# Design review: a minibinder against chorismate lyase

The binder covers a largely hydrophobic surface of chorismate lyase from Nitrososphaerota: an exposed β-strand, the loop after it, the N-terminal segment and nearby helices. All structures and outcomes here are model predictions, not experimental results.

Target sequence: MVVEIGKIAQTLLDTPVGYVEETLSSIIRKPVYLNVVEQNSLHDTRYVRKVIIGHGQFPILRAIVKFDSENLPREVMTGLLQKKESIGNILRKNNITTERHVVALNFDSTRKTVTRDYHILCRDSLWFEVSEEIRLDFLSACQNS

Starting binder, 63 residues: DDEALMPMTPEQAEALAAQLKDAFLKGRDLKAVGRVSSDGKFIEDLYYPSGRRAMRITVTPAN

Structure prediction before any mutation:
């Protein structure tokens, strides 16, 4: 149990920026979908984007992403406003290299969740603040179906 | 069918917290301070040399 759970946690920790979909798909050995379920301006140039990554009826991952359009290149904002693609795909399409700085990692065995809070930076400039929650029970259910 | 995710004992939670802490420390100039909270969570706080907290790892065992 600890070995299997530790492997999943380590795999998530080692996931490169923008490869969460591929990592989840590899774990369950099935395709995953990505839905931008909400993207609204809070005030001025600040946005909140909510994303679900899942398979079938299981919303495996929920993410909340905060960004400021004044801090982003126009081509990145254009991609975000389409509400179709992951941040990772948008960055790759525009040949942009970023860094991930993880600031919190929580594993809850009772709730069967892993949560990560991290920042995505480009050349030390803060582009995205991300909070992800992954349902390990849903991952397991997808693996066994 | 029901062996998907087993509850984690406190010993297993401690081991996972240590494993994650060691993985995060590798190659970085950080120091970890570990503790167990009053409600039984295993916490590793990682600090920069300045004393600023870089990251918190929390592992909660099953009751």
């Amino acid at each position: 149990m600890v070995v299997e759970i530790g492997k999943i946690a380590q795999t998530l920790l080692d996931t490169p920026v923008g490869y969460v979909e591929e990592t989840l798909s590899s774990i369950i050995r099935k395709p995953v979908y990505l839905n931008v379920v909400e993207q609204n301006s809070l005030h001025d140039t600040r946005y909140v984007r909510k994303v679900i990554i899942g398979h079938g009826q299981f919303p495996i991952l929920r993410a909340i992403v905060k960004f400021d359009s004044e801090n982003l290149p126009r081509e990145v904002m254009t991609g975000l406003l389409q509400k179709k693609e992951s941040i990772g795909n948008i960055l790759r399409k525009n040949n942009i290299t970023t860094e991930r700085h993880v600031v919190a990692l929580n594993f809850d065995s009772t709730r069967k969740t892993v949560t990560r809070d991290y920042h995505i930076l480009c050349r030390d400039s803060l582009w995205f603040e991300v909070s992800e929650e992954i349902r390990l029970d849903f991952l397991s259910a997808c693996q066994n179906s | 069918d029901d062996e998907a995710l087993m509850p984690m004992t406190p010993e297993q939670a401690e081991a996972l917290a240590a494993q994650l802490k060691d993985a995060f420390l590798k190659g970085r100039d950080l120091k970890a301070v570990g503790r167990v909270s009053s409600d039984g969570k295993f916490i590793e706080d990682l600090y920069y040399p300045s004393g600023r907290r870089a990251m918190r790892i929390t592992v909660t065992p099953a009751n």

The binder's third strand pairs with the target's backbone from Val103 to Ser109, while its second helix lays Leu16, Leu20 and Phe24 against nonpolar target side chains. Each mutant is made from and compared with the baseline, the best design so far.

## Met55 to Asp

With Met55 to Asp, predicted affinity is greatly diminished versus the baseline. Met55, on the pairing strand, rests against target Val102, Val103 and Leu105. The mutant cannot be placed reliably on the target, probably because a short, charged side chain suits this greasy patch poorly.

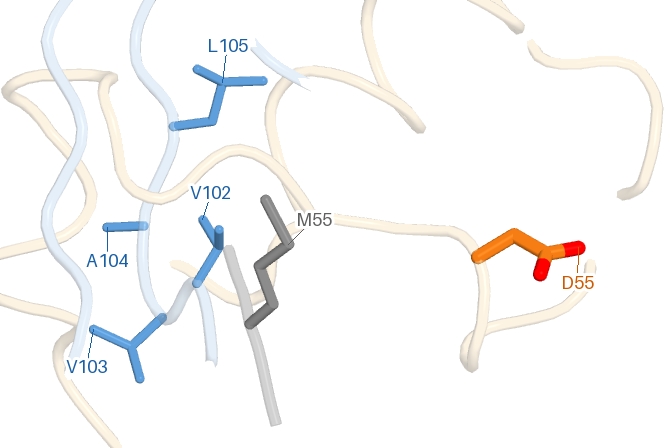
Met55 to Asp overlaid on the baseline pose, with the old side chain gray, the new one orange and target Val102 through Leu105 blue. These views use one predicted model apiece and draw its polar contacts as dashes; only those that persist from model to model count as bonds in the text.

## Met55 to Gln

I read Met55 to Gln as a large loss for predicted binding. Glutamine is neutral and close to methionine in size, yet it too leaves the binding mode uncertain. Together, the two mutants suggest that this position needs hydrophobicity, and Met55 stays.

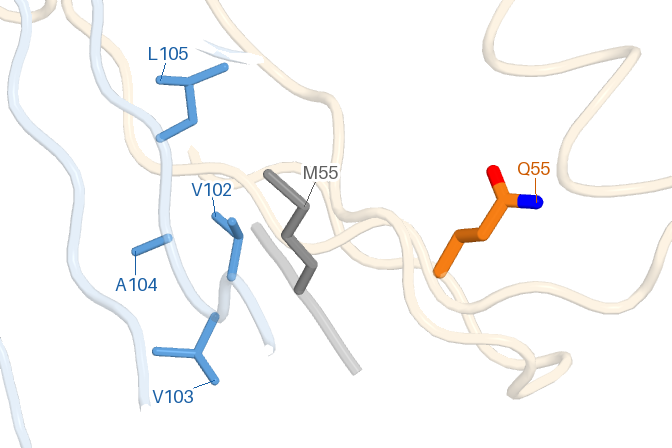
Met55 to Gln overlaid on the baseline pose, beside target Val102 through Leu105.

## Gln19 to Glu

Carrying Gln19 to Glu, the binder is predicted to bind like the baseline. Gln19, on the second helix, only grazes target Gly6, and glutamate finds no lasting partner. Binder Leu5 picks up target Met1 without evident benefit, and the substitution is set aside.

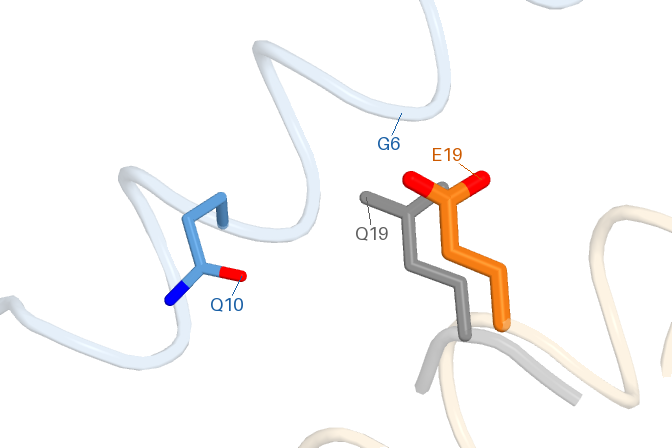
Gln19 to Glu, with target Gly6 and Gln10.

## Ala4 to Arg

As for Ala4 to Arg, modelled binding ends up about as before. This first-helix alanine brushes target Glu4 and Ser140, while arginine merely skims target Met1. The added charge finds no salt bridge, and the baseline stands.

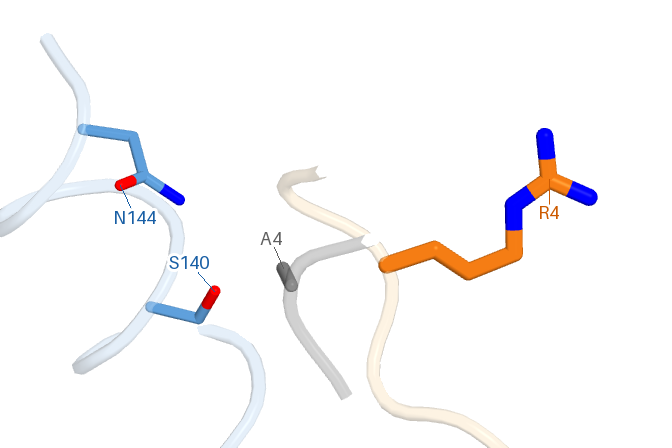
Ala4 to Arg, with target Ser140 and Asn144.

## Ala54 to Ile

For the Ala54 to Ile mutant, computed affinity holds steady. Unlike neighbouring Met55, either residue here makes only glancing contact with target Val102 and Val103, so the extra bulk apparently goes unused. Binder Leu20 loses its contact with target Leu105, and Ala54 is kept.

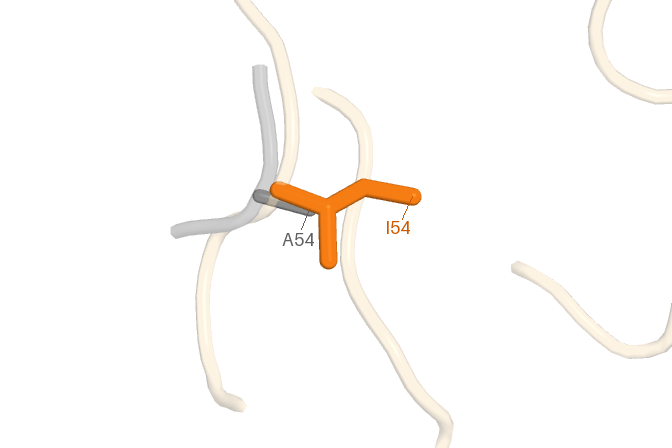
Ala54 to Ile, with no target residue near enough to draw.

## Leu16 to Lys

With Leu16 to Lys, predicted affinity is retained. Both residues lie against target Phe107, so lysine's hydrocarbon stem may stand in for leucine. The binder's C-terminal end gains backbone hydrogen bonds to target Ser109 and Thr110, while its Gln12 leaves target Val2. The baseline is unchanged.

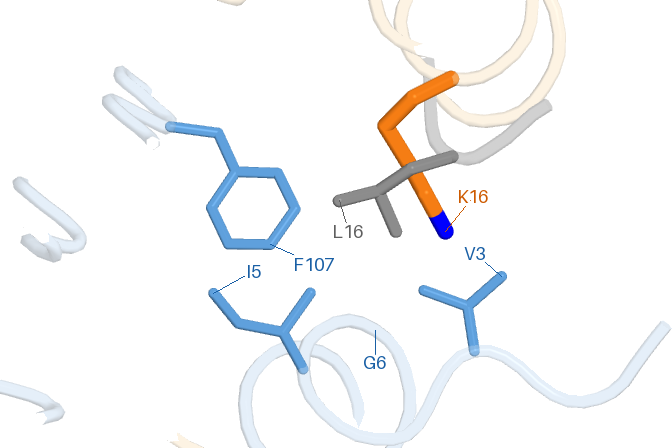
Leu16 to Lys, with target Val3, Ile5, Gly6 and Phe107.

## Ala23 to Arg

The way I see it, Ala23 to Arg is a large gain for predicted binding. Alanine, on the second helix, scarcely reaches target Gln10 and Leu13. Arginine lies along that leucine and forms a salt bridge with target Asp14, so its long stem and charged tip probably both contribute.

Binder Leu16 and Gln19 also engage target Val3, and binder Phe24 meets target Leu105, though Gln12 lets go of target Val2. This mutant becomes the baseline.

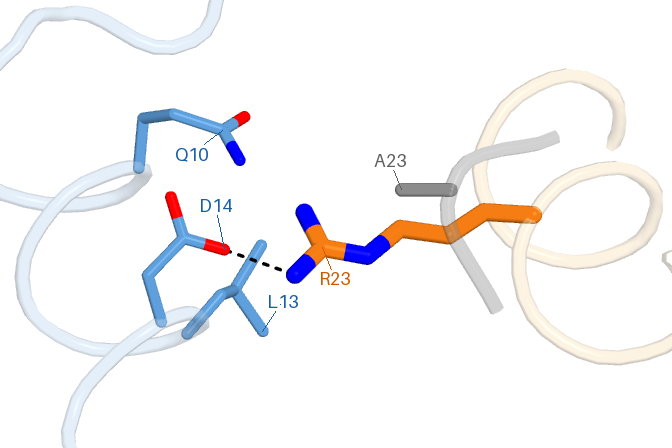
Ala23 to Arg, with target Gln10, Leu13 and Asp14.

## Phe24 to Leu

Carrying Phe24 to Leu, the binder is expected to bind worse than the baseline. The phenylalanine ring presses on target Leu105, which the smaller leucine hardly reaches. Further along the helix, binder Leu16 loses target Val3 and Ile5, and Gln19 loses its hydrogen bond to target Val3. Hydrophobicity without reach seems insufficient, so Phe24 stays.

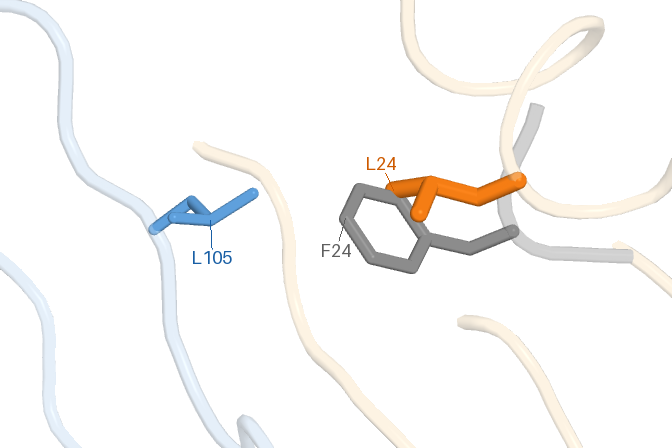
Phe24 to Leu, with target Leu105.

## Ala15 to Gly

As for Ala15 to Gly, the binder is predicted to do about as well as before. This second-helix alanine sits against target Met1, whereas glycine only brushes target Met1 and Val3. The methyl contact appears to matter little, and the baseline stands.

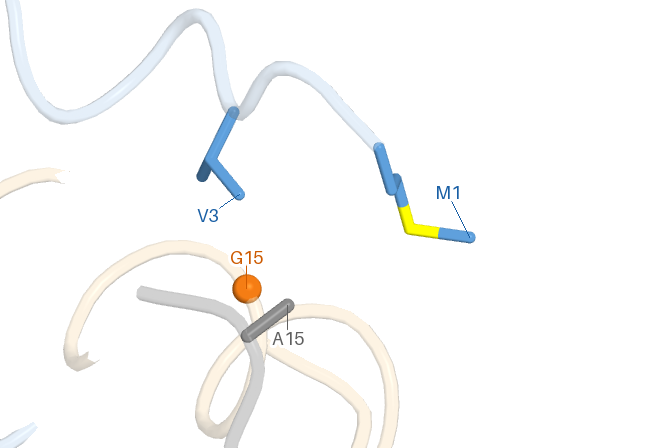
Ala15 to Gly, with target Met1 and Val3.

## Met6 to Asp

For the Met6 to Asp mutant, modelled affinity stays level. Both residues, on the first helix, merely graze target Ser109, which may explain why a charge is tolerated. Hydrogen bonds from binder Gln19, Thr60 and Ala62 drop away at no evident cost. Met6 is retained.

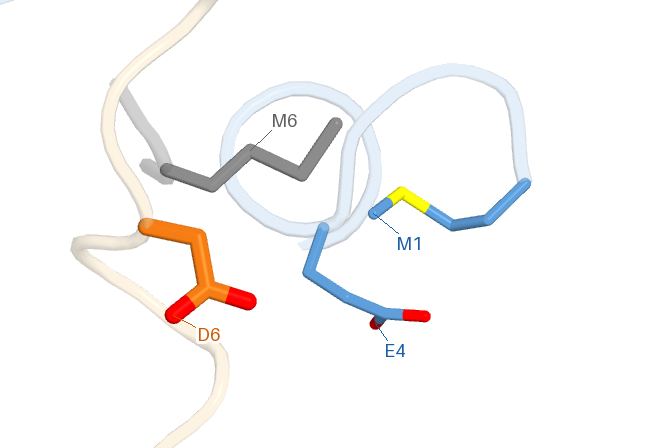
Met6 to Asp, with target Met1 and Glu4.

## Gln12 to Phe

With Gln12 to Phe, computed affinity remains near the baseline's. On the second helix, the ring turns light contact with target Met1 and Val3 into packing against that valine. Binder Thr60 and Ala62 lose backbone hydrogen bonds to target Ser109, possibly offsetting this. The substitution is not adopted.

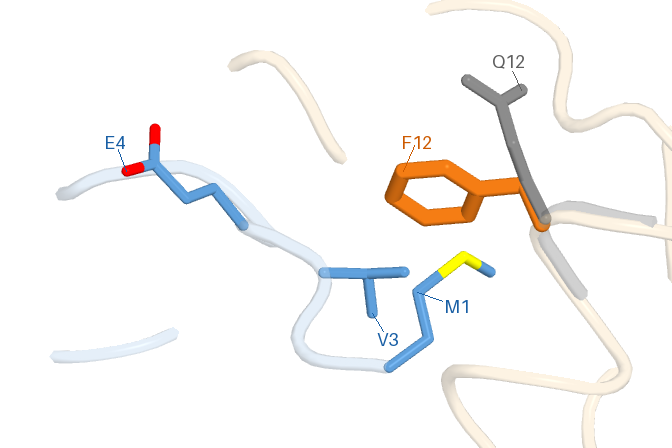
Gln12 to Phe, with target Met1, Val3 and Glu4.

## Ala15 to Glu

I read Ala15 to Glu as a non-event for predicted binding. Glutamate extends alanine's contact with target Met1 to Val2 and Val3, while binder Leu16 loses that last partner. As with glycine, contact with the target's N-terminus seems to carry little weight. Ala15 stays.

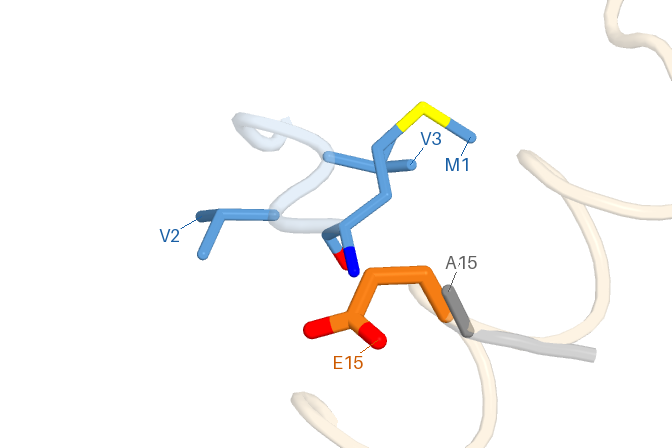
Ala15 to Glu, with target Met1, Val2 and Val3.

## Glu3 to Gln

Carrying Glu3 to Gln, the binder is modelled to bind like the baseline. This first-helix glutamate skims target Gly6, Lys7 and Ile8, and glutamine skims target Ile8 and Gln143. With no salt bridge to lose, the charge looks dispensable. The baseline is unchanged.

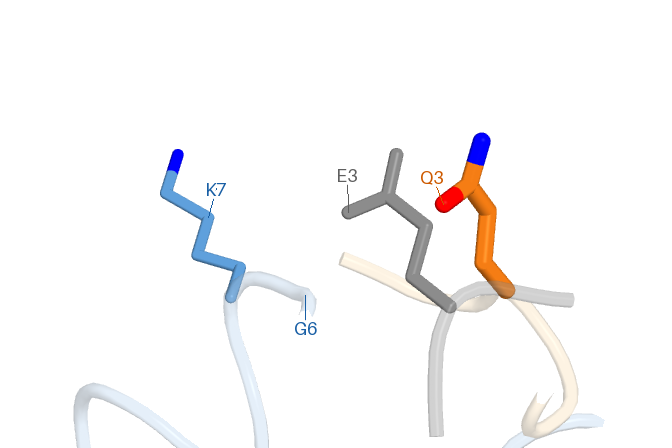
Glu3 to Gln, with target Gly6 and Lys7.

## Pro61 to Ser

As for Pro61 to Ser, predicted binding ends up worse. Both residues, just past the pairing strand, make a backbone hydrogen bond to target Thr110, so local contacts do not explain the loss. Binder Leu16 and Gln19 release target Val3, while Phe24 gains target Leu13. Proline may help by stiffening the loop, and it is kept.

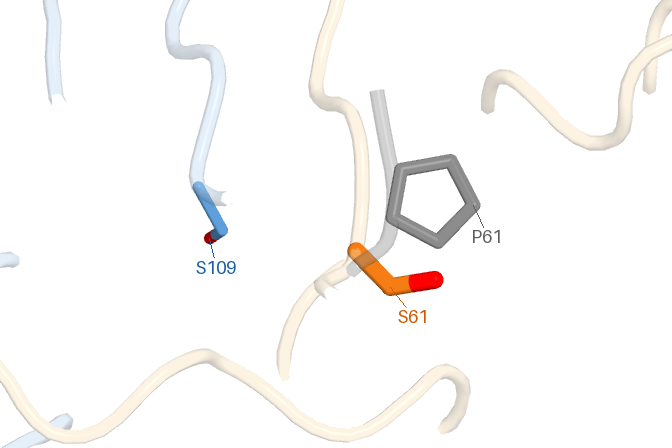
Pro61 to Ser, with target Ser109.

## Pro7 to Asn

For the Pro7 to Asn mutant, predicted affinity improves. Either residue, in the loop after the first helix, only brushes target Ser109. Nearby, however, binder Asp2 meets target Ile8, Met6 meets target Lys112, and Leu5 gains a backbone hydrogen bond to target Ser109.

A more flexible loop may let the first helix settle onto the target. Binder Leu16 gives up target Val3, and Thr60 and Ala62 shed hydrogen bonds to target Ser109. This mutant becomes the baseline.

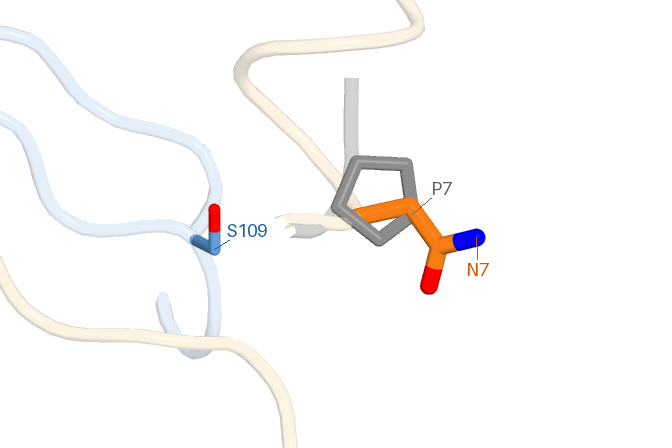
Pro7 to Asn, with target Ser109.

## Leu20 to Phe

With Leu20 to Phe, computed affinity falls far below the baseline's. Leucine nestles against target Leu105 and Phe107. Phenylalanine keeps both and adds target Leu13, but the binder shifts.

Binder Met8, Ala17 and Ile57 gain contacts, while Asp2 loses target Ile8 and Leu5 loses target Phe107 and Ser109. The ring is probably too bulky for this central site, so Leu20 stays.

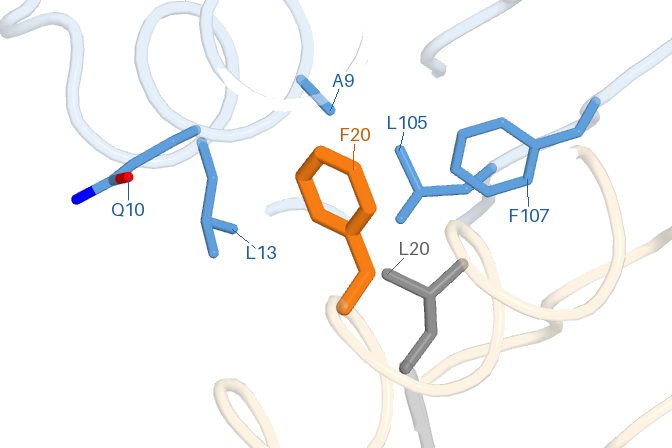
Leu20 to Phe, with target Ala9, Gln10, Leu13, Leu105 and Phe107.

## Asn63 to Leu

To my eye, Asn63 to Leu makes little difference to predicted binding. The terminal asparagine grazes target Thr110, and leucine makes a backbone hydrogen bond to it. Such a bond at a chain end is probably worth little, and the substitution is not carried forward.

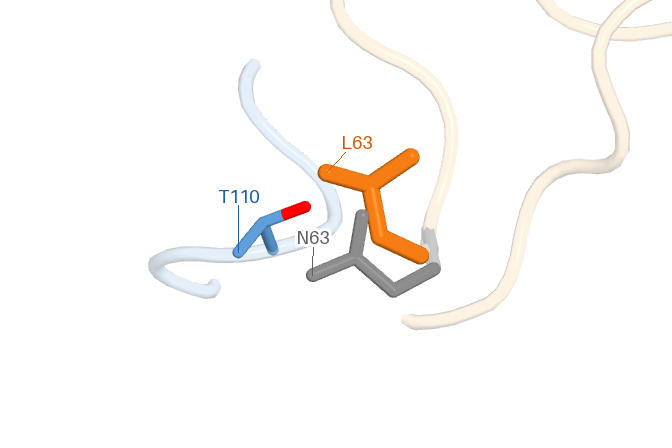
Asn63 to Leu, with target Thr110.

## The resulting design

The best design combines Ala23 to Arg with Pro7 to Asn. It is predicted to bind far better than the start, with a confidently modelled interface.

Final sequence: DDEALMNMTPEQAEALAAQLKDRFLKGRDLKAVGRVSSDGKFIEDLYYPSGRRAMRITVTPAN

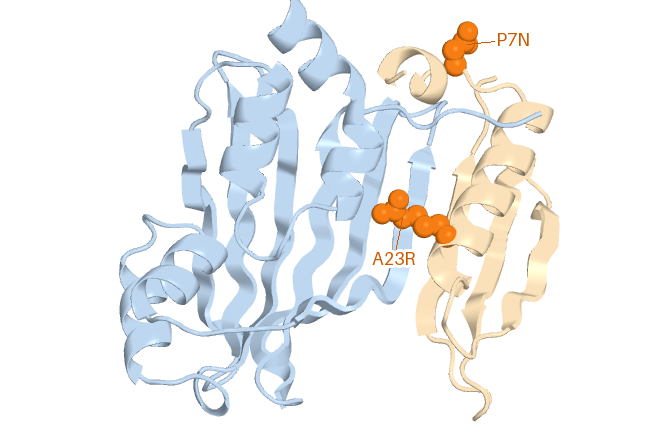
The final complex, with the target pale blue, the binder pale orange, and binder Asn7 and Arg23 as orange spheres.

## What this target wants from a binder

The predictions favor strand pairing, through binder Arg56, Thr58 and Thr60, beside a closely fitted hydrophobic core on target Val102, Val103, Leu105 and Phe107. That core prefers nonpolar methionine at binder position 55, compact leucine at 20 and an aromatic ring at 24.

At its edge, they favor a long, positive side chain at binder position 23, crossing target Leu13 to reach Asp14. In the binder's loops, proline does better than serine at 61, while asparagine does better than proline at 7.

The substitutions tried at binder positions 3, 4, 6, 12, 15, 16, 19, 54 and 63 leave predicted affinity about the same, even where they add contacts. The models argue against polar residues at 55, aromatic bulk at 20, a smaller side chain at 24 and giving up Pro61.